Designing a minibinder for a Gemmatimonas DUF3108 protein

The target is a DUF3108 domain-containing protein from Gemmatimonas. Its site is a largely hydrophobic surface of strands and adjoining loops, addressed here by a three-helix, 66-residue minibinder.

Target sequence: MLLPHSGAAQDAGNAGSAPSARTAFAPVPFKVGESLEFRLQAEWFLVRGHGTASLSVDALDTLRGNPTYRLSFRTKGGITVFKINDAQRSWLDARKLFSHRFEQKLDQTGYKKERTYEFFPGEMRFVSLENPADSGTLASAIPLDDVSFIYFIRTLPLKVGDEYTAARYYKRDGNPVTVRVLRTERIMLPAGEFDAVVVKPIIRTKGLFSEGGEAEVWFSNDARHIPLRVRAKVSIATLTMELKSVTAGPPQ

Starting binder: MTKEELKLLEKMGEELMEKIKNAKSLEERIKYAKEFFKEVDDELPDIYFLFWVAIKLAVIYAVYSN

Predicted starting complex, target first:
Amino acid sequence: MLLPHSGAAQDAGNAGSAPSARTAFAPVPFKVGESLEFRLQAEWFLVRGHGTASLSVDALDTLRGNPTYRLSFRTKGGITVFKINDAQRSWLDARKLFSHRFEQKLDQTGYKKERTYEFFPGEMRFVSLENPADSGTLASAIPLDDVSFIYFIRTLPLKVGDEYTAARYYKRDGNPVTVRVLRTERIMLPAGEFDAVVVKPIIRTKGLFSEGGEAEVWFSNDARHIPLRVRAKVSIATLTMELKSVTAGPPQ
Amino acid sequence: MTKEELKLLEKMGEELMEKIKNAKSLEERIKYAKEFFKEVDDELPDIYFLFWVAIKLAVIYAVYSN
Repeated sequence: MLLPHSGAAQDAGNAGSAPSARTAFAPVPFKVGESLEFRLQAEWFLVRGHGTASLSVDALDTLRGNPTYRLSFRTKGGITVFKINDAQRSWLDARKLFSHRFEQKLDQTGYKKERTYEFFPGEMRFVSLENPADSGTLASAIPLDDVSFIYFIRTLPLKVGDEYTAARYYKRDGNPVTVRVLRTERIMLPAGEFDAVVVKPIIRTKGLFSEGGEAEVWFSNDARHIPLRVRAKVSIATLTMELKSVTAGPPQ
Repeated sequence: MTKEELKLLEKMGEELMEKIKNAKSLEERIKYAKEFFKEVDDELPDIYFLFWVAIKLAVIYAVYSN
């Protein structure tokens, strides 16, 4: 068996070409092209509001030499001329599952604002591109942001009775974040019927979800851990976000 | 959000709802709501994003329900 593949070109001179540093991507239950659409229902001061949201895995971008999933969370709503169209994006490292960049783009009928935060874990810093004074110290060398935290939770086993605690939110005062897995149940949504696993996020012992507030998040009880429903109540405000549709990404 | 920040937000919301109730036109109600959005963004930058979206949606509907 004399196929020349065994060493001619690729092993010439002790691998004189730098070896490809292909670090394996973390196993994740999502892929580029996945898109989730939600209905939003809100109540505040007894006024009911409605809108839509989406979560999507838009692309695999290279950011500062790192492969990252570009994740988007978009929200829309409004009546006639008074509308909101807000987006948050995260660049989640595909190998080690931490955020490299977090972006917020607000569009509230004539008021537009952009915030872009670059994360430099080696320096334990985050930097605001638009307002350098809005920079700070990371709470973790493996930070997560508002959008990437959602996707990170999908990578957890989510067994009833489990509890996961981490101080990985990029702002120090948003930590620790605890996710408690409460129960399973079968639920009916606009997107159909699902077996779900229900988790309770607890953010700081005195934060929104631990004092005067409560939240539960439903994930599909299968390998995908699709976000299905969010219900949150704090003081006189309520929010329900429920899945309307799932688009799987294209094959390959 | 701290408990103190939640109380501030509730107070700002009460003031906004009163302004909307007493406004003379739809245009004036929209102006008050836009001012509220900017004020919250400036003074409560750590507000949880989904909670903020919920409030904005409810405010938009309040503007049109009077």

All structures and outcomes come from computation, not experiment. Each round mutates the parent sequence, the best design so far. Mutated positions belong to the binder, and the residues they contact belong to the target.

1. Q: In helix 3, Phe51 touches Val234 and Ala237, and Ala58 touches Trp44. Do Phe51 to Leu and Ala58 to Thr weaken or strengthen the grip? A: They strengthen the predicted grip, and both are kept. Leu51 retains Val234, while Thr58 reaches Ala42, Glu43, Trp44 and Val47. Threonine may fill space that alanine leaves empty, though either mutation could be responsible.

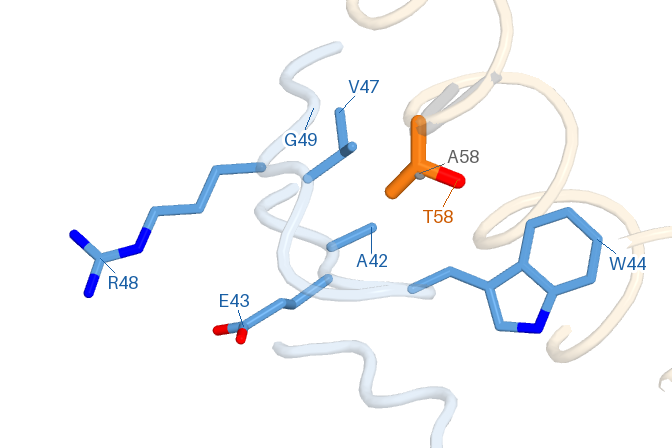
Ala58 to Thr near target Ala42, Trp44 and Val47, with the old side chain gray, the new one orange and target residues blue. The close-ups each come from a single predicted structure, whose polar contacts are dashed; some don't hold up in repeat predictions, and the text doesn't count them.

2. Q: Lys34 in helix 2 rests against Thr109. Is Lys34 to Ile an improvement? A: Yes, a predicted improvement, and it joins the parent sequence. Ile34 meets both Thr109 and Gly110, suggesting that a branched hydrocarbon fits this loop better than a flexible, charged chain.

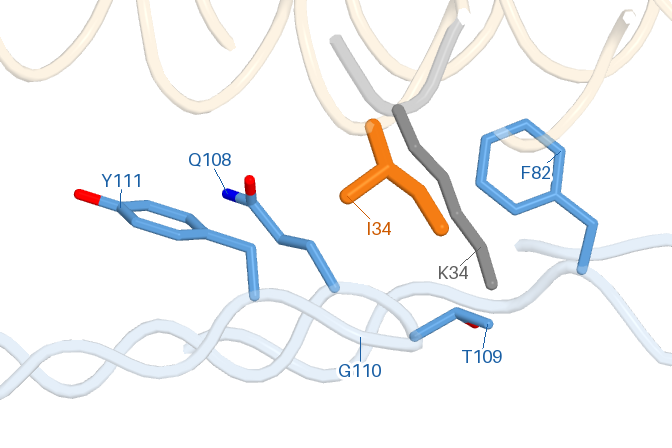
Lys34 to Ile beside target Thr109 and Gly110.

3. Q: Terminal Met1 grazes Arg204 and Leu208, and Lys38 in helix 2 contacts Tyr111. Are Met1 to Gln and Lys38 to Tyr likely to gain or lose affinity? A: They are predicted to lose it and are dropped. Gln1 forms a backbone hydrogen bond with Gly207, and Tyr38 bonds to Gly110's backbone. Lost helix 3 packing against Val234 and Leu239 may outweigh these additions.

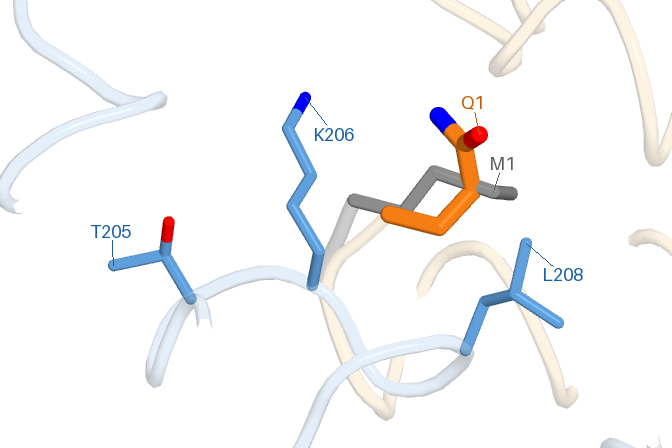
Met1 to Gln near target Lys206 and Leu208.

4. Q: Asp42 in helix 2 brushes Tyr111, while Tyr64 in helix 3 touches Phe82 and hydrogen-bonds to Thr80 and Ile79's backbone. Do Asp42 to Glu and Tyr64 to Ala improve recognition? A: No, predicted recognition is about the same, so the parent sequence stays. Glu42 remains peripheral and Ala64 touches only Ile79, suggesting that the tyrosine's bonds add little.

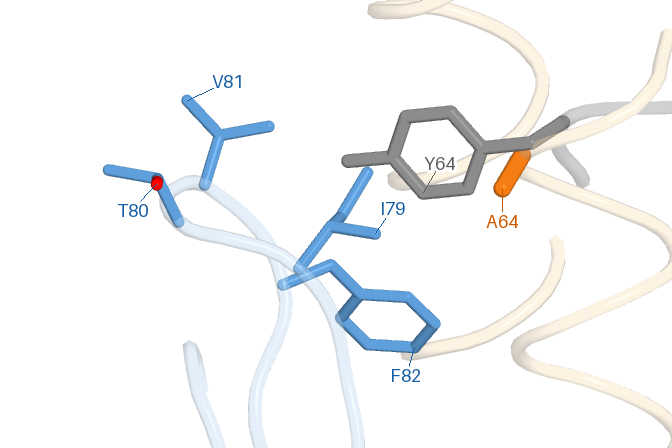
Tyr64 to Ala beside target Ile79, Thr80 and Phe82.

5. Q: Glu10 in helix 1 hydrogen-bonds to Ser235, and Val53 in helix 3 meets Leu239. Do Glu10 to Met and Val53 to Thr loosen or tighten the grip? A: Neither: the modelled grip holds, and they are set aside. Met10 lies against Phe45 and Ile236, and Thr53 against Thr75, perhaps an even exchange of contacts.

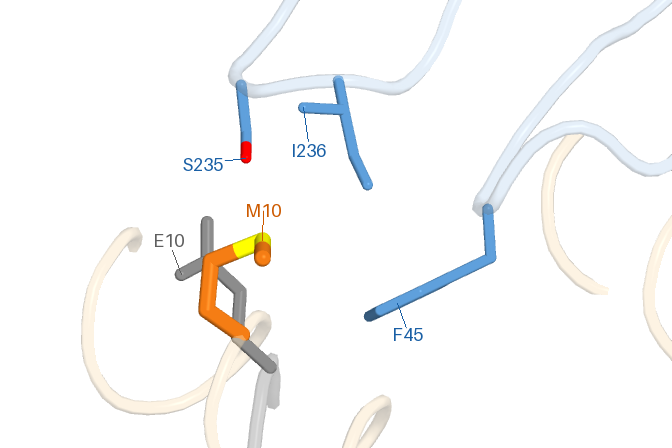
Glu10 to Met near target Phe45, Ser235 and Ile236.

6. Q: In helix 2, Ile30 touches Phe82, and Ile34 touches Thr109 and Gly110. Do Ile30 to Leu and Ile34 to His improve on the parent sequence? A: No, they are a predicted step backward and are dropped. Both new residues contact Phe82, and His34 bonds to Thr109's backbone but leaves Gly110. A polar ring may suit this loop less well.

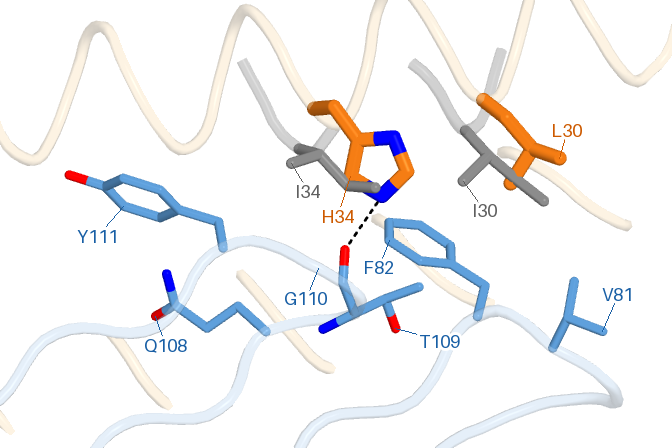
Ile30 to Leu and Ile34 to His near target Phe82 and Thr109.

7. Q: Phe36 in helix 2 contacts Trp44, loop residue Asp46 forms a salt bridge with Lys171, and Phe49 in helix 3 meets Phe73 and Gln88. Should Phe36 to Ile, Asp46 to Trp and Phe49 to Tyr raise or lower affinity? A: Predicted affinity falls sharply, and none is kept. Tyr49 hydrogen-bonds to Thr75 and Asp86, but Ile36 loses steady contact, Trp46 only skims the target, and the binder shifts. Losing the aromatic packing, the salt bridge or both is the likely cost.

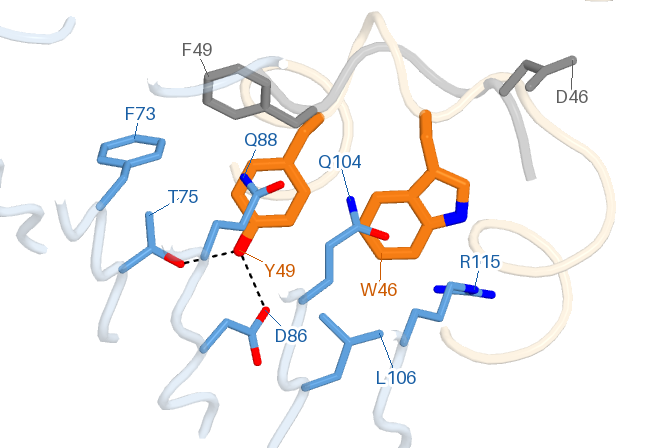
Phe49 to Tyr and Asp46 to Trp near target Thr75, Asp86 and Gln104.

8. Q: In helix 2, Ala33 meets Phe82 and Ile34 meets Thr109 and Gly110; in helix 3, Ile55 touches Trp44. Do Ala33 to Gly, Ile34 to Met and Ile55 to Val improve recognition? A: No, computed recognition hardly changes, and the parent sequence stays. Val55 retains Trp44. Gly33 nearly loses Phe82, but Met34 picks it up, possibly compensating.

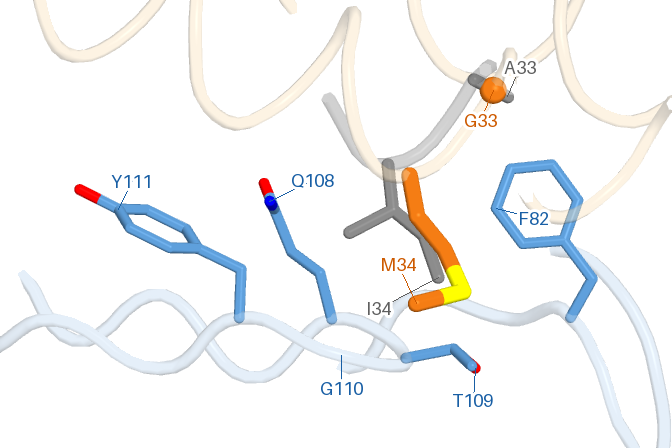
Ala33 to Gly and Ile34 to Met near target Phe82, Thr109 and Gly110.

9. Q: Leu6 in helix 1 grazes Val234, and Ile60 in helix 3 nestles among Gly78, Ile79, Phe82 and Ile84. Do Leu6 to Tyr and Ile60 to Tyr weaken or strengthen the grip? A: They greatly weaken the predicted grip and are discarded. Tyr6 contacts Val234, but Tyr60 loses Ile79 and Ile84. Its long, flat ring probably fits this hollow poorly.

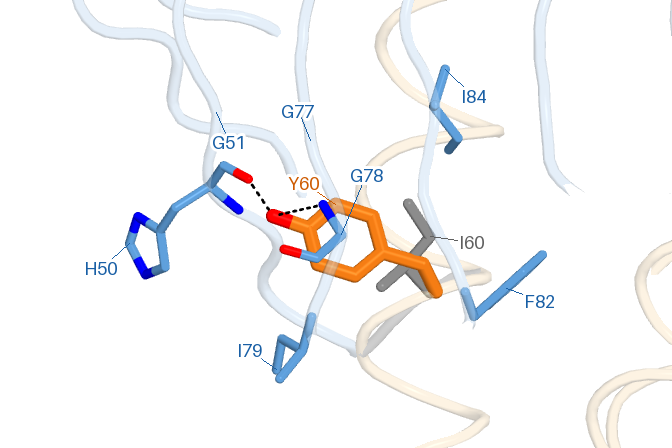
Ile60 to Tyr among target Gly78, Ile79, Phe82 and Ile84.

10. Q: Ala54 in helix 3 faces Leu239. Is Ala54 to Leu an improvement? A: No, it is a predicted setback, so alanine stays. Leu54 adds Ala42, Trp44, Ala237 and Thr238, yet binder Leu51 loses Val234 and binder Ile30 loses Phe82. Extra bulk in the middle may disturb the surrounding fit.

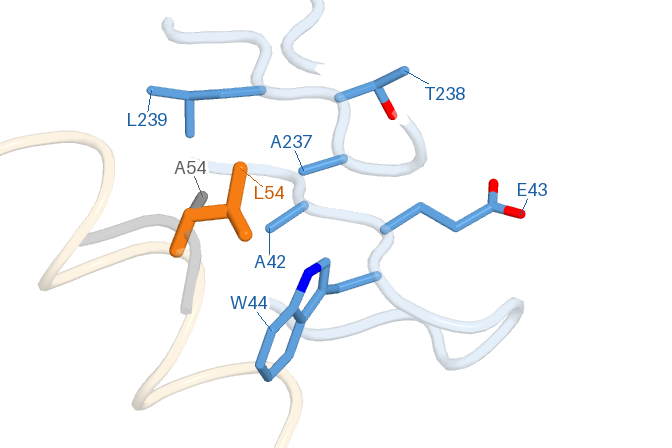
Ala54 to Leu near target Ala42, Trp44 and Leu239.

11. Q: In helix 2, Ile34 touches Thr109 and Gly110, and Phe36 touches Trp44; loop residue Tyr48 meets Leu208. Will Ile34 to His, Phe36 to Val and Tyr48 to Met gain or lose affinity? A: A large loss is predicted, and all are dropped. His34 bonds to target backbone and Met48 contacts Lys206, Leu208 and Phe209, but Val36 has no lasting partner. This second steep decline without Phe36 suggests that its ring matters, though neither round isolates it.

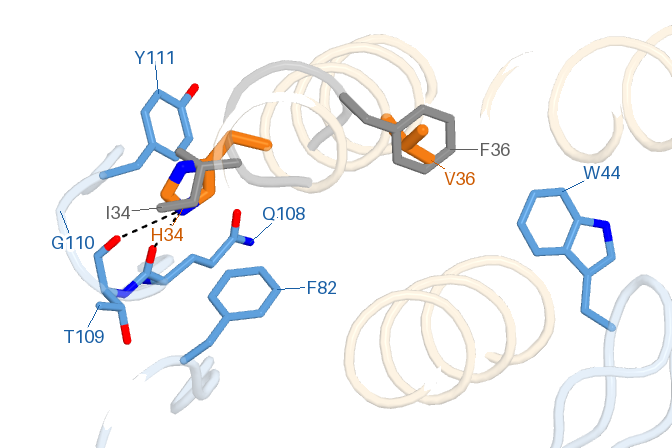
Ile34 to His and Phe36 to Val near target Trp44, Phe82 and Thr109.

12. Q: Ile34 lies against Thr109 and Gly110, and Ile60 against Gly78, Ile79, Phe82 and Ile84. Do Ile34 to Val and Ile60 to Tyr improve recognition? A: No, modelled recognition worsens, and neither is kept. Val34 retains only Gly110, and Tyr60 again misses both target isoleucines, which supports the idea of a shape mismatch.

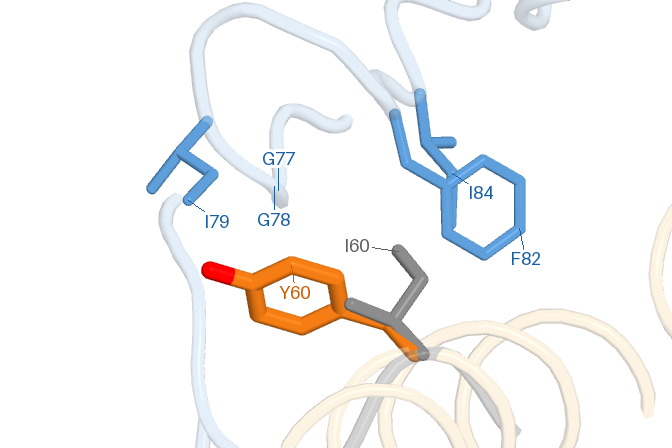
Ile60 to Tyr beside target Ile79, Phe82 and Ile84.

13. Q: Glu35 in helix 2 has no steady target partner; in helix 3, Ile55 touches Trp44, and Tyr61 touches Arg48, Gly49, His50 and Ile79. Do Glu35 to Lys, Ile55 to Val and Tyr61 to Glu loosen or tighten the grip? A: They tighten the predicted grip, and all enter the parent sequence. Lys35 stays off the interface, Val55 keeps Trp44, and Glu61 meets Val47, Arg48 and Gly49. Negative charge near Arg48 may help, although no salt bridge to it appears and no mutation is isolated.

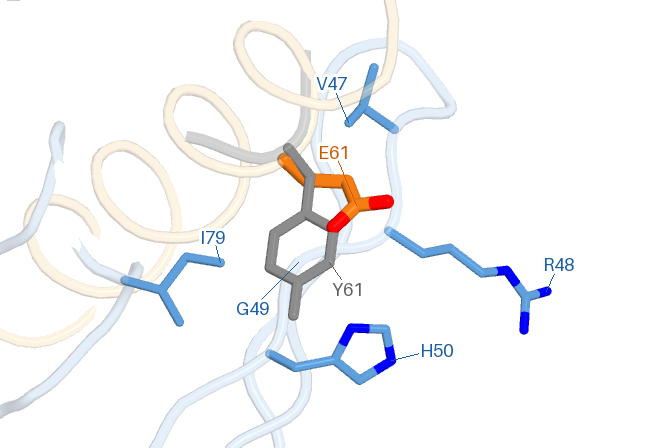
Tyr61 to Glu near target Val47, Arg48 and Gly49.

14. Q: Glu10 hydrogen-bonds to Ser235, and Val63 in helix 3 leans on Phe82. Do Glu10 to Tyr and Val63 to Gly improve on the parent sequence? A: No, they are a computed step backward and are dropped. Tyr10 meets Phe45 and Ile236, while Gly63 scarcely reaches Phe82. Methionine at position 10 makes a similar trade in round 5, so suspicion falls on glycine, which removes packing and can loosen helices.

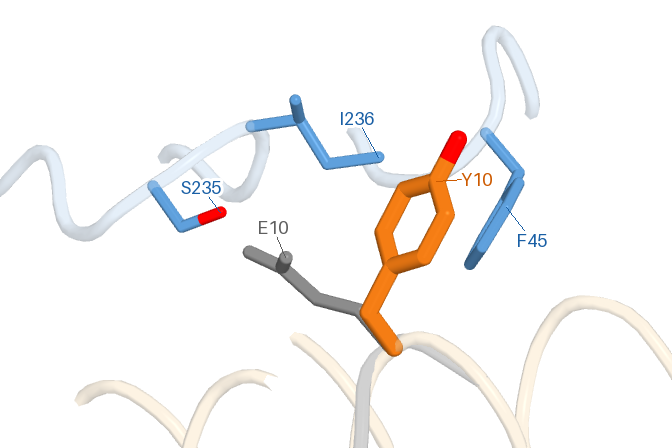
Glu10 to Tyr near target Phe45, Ser235 and Ile236.

15. Q: Leu26 in helix 2 brushes Val81, and Phe49 contacts Phe73 and Gln88. Should Leu26 to Phe and Phe49 to Tyr raise or lower affinity? A: Affinity is expected to hold, and the parent sequence stays. Phe26 settles on Val81 as binder Ile30 leaves it. Tyr49 adds a hydrogen bond to Thr75, perhaps just repaying the cost of taking its hydroxyl out of water.

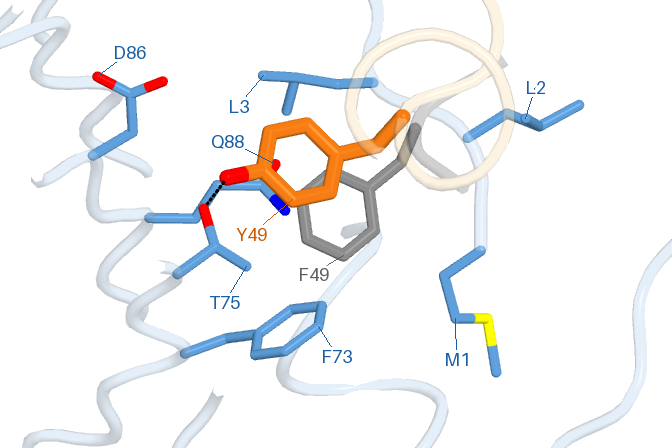
Phe49 to Tyr near target Phe73, Thr75 and Gln88.

16. Q: Loop residue Tyr48 now touches Gly207 and Val234. Does Tyr48 to Phe improve recognition? A: No, predicted recognition is essentially unaffected, and tyrosine stays. Phe48 contacts Leu208 and Phe209 instead, so the hydroxyl seems dispensable.

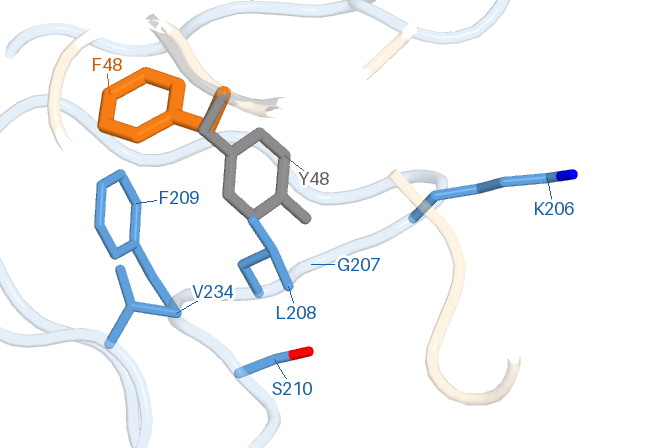
Tyr48 to Phe near target Gly207, Leu208, Phe209 and Val234.

17. Q: Glu14 in helix 1 rests on Phe45. Does Glu14 to Val weaken or strengthen the grip? A: Neither: the modelled grip is much the same, and glutamate stays. Val14 also touches Phe45, a contact that apparently needs no charge.

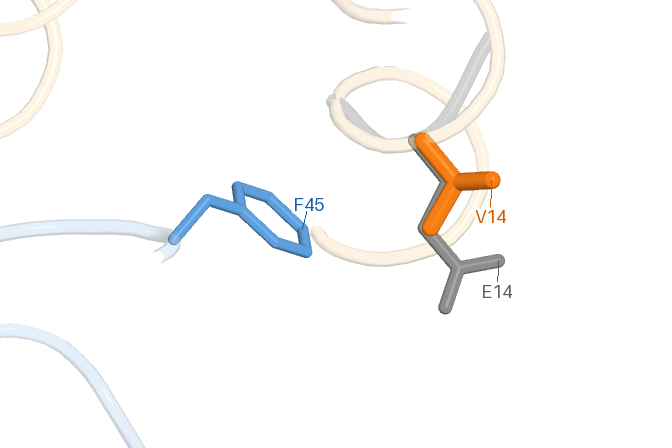
Glu14 to Val beside target Phe45.

18. Q: Glu14 touches Phe45, while Tyr64 contacts Val81 and bonds to the backbones of Ile79 and Phe82. Are Glu14 to Lys and Tyr64 to Ala an improvement? A: No, they are predicted to be on par and are not adopted. Lys14 keeps Phe45 and Ala64 keeps only Ile79. The contacts do not explain why losing so much costs so little.

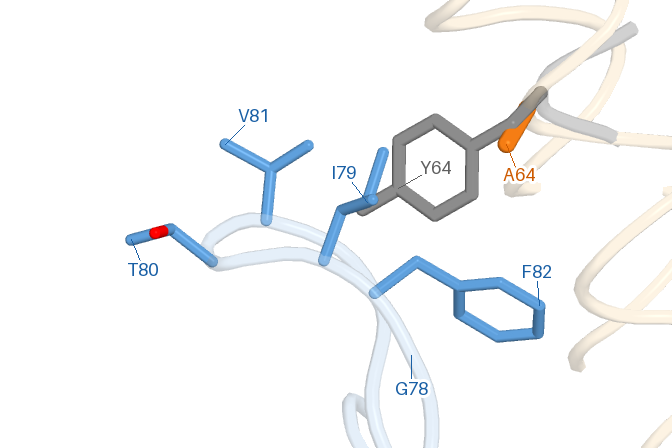
Tyr64 to Ala near target Ile79, Val81 and Phe82.

The best design comes from round 13 and is predicted to bind far better than the start. It carries Lys34 to Ile, Glu35 to Lys, Phe51 to Leu, Ile55 to Val, Ala58 to Thr and Tyr61 to Glu.

Final binder: MTKEELKLLEKMGEELMEKIKNAKSLEERIKYAIKFFKEVDDELPDIYFLLWVAVKLTVIEAVYSN

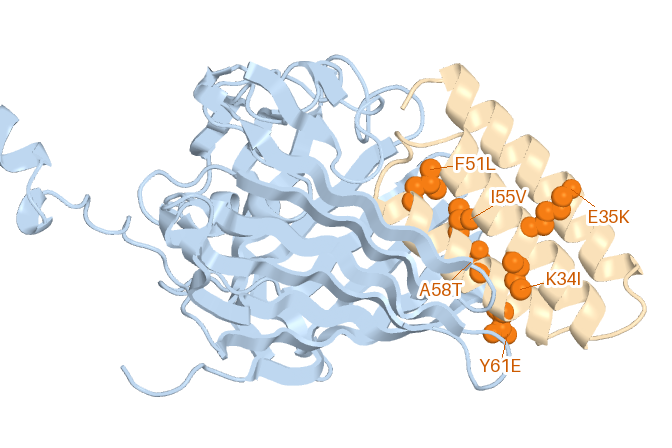
The final complex, with the target pale blue, the binder pale orange and side chains that differ from the start as orange spheres.

The predictions favor a binder that lays helix 3 along the target's strands and surrounds target Trp44 and Phe82 with mostly nonpolar side chains. On the binder, that means small Ala54, modest Thr58, branched Ile60 and Val63, aromatic Phe36, and isoleucine or perhaps methionine at position 34. They also favor keeping binder Asp46 opposite target Lys171, and possibly placing binder Glu61 near target Arg48, while binder positions 14 and 64 appear tolerant.

They disfavor extra bulk at binder position 54. Judging from combined mutations, they also disfavor tyrosine at 60, histidine at 34, glycine at 63 and smaller aliphatic residues at 36. At this site, a close fit appears to matter more than additional contacts or hydrogen bonds.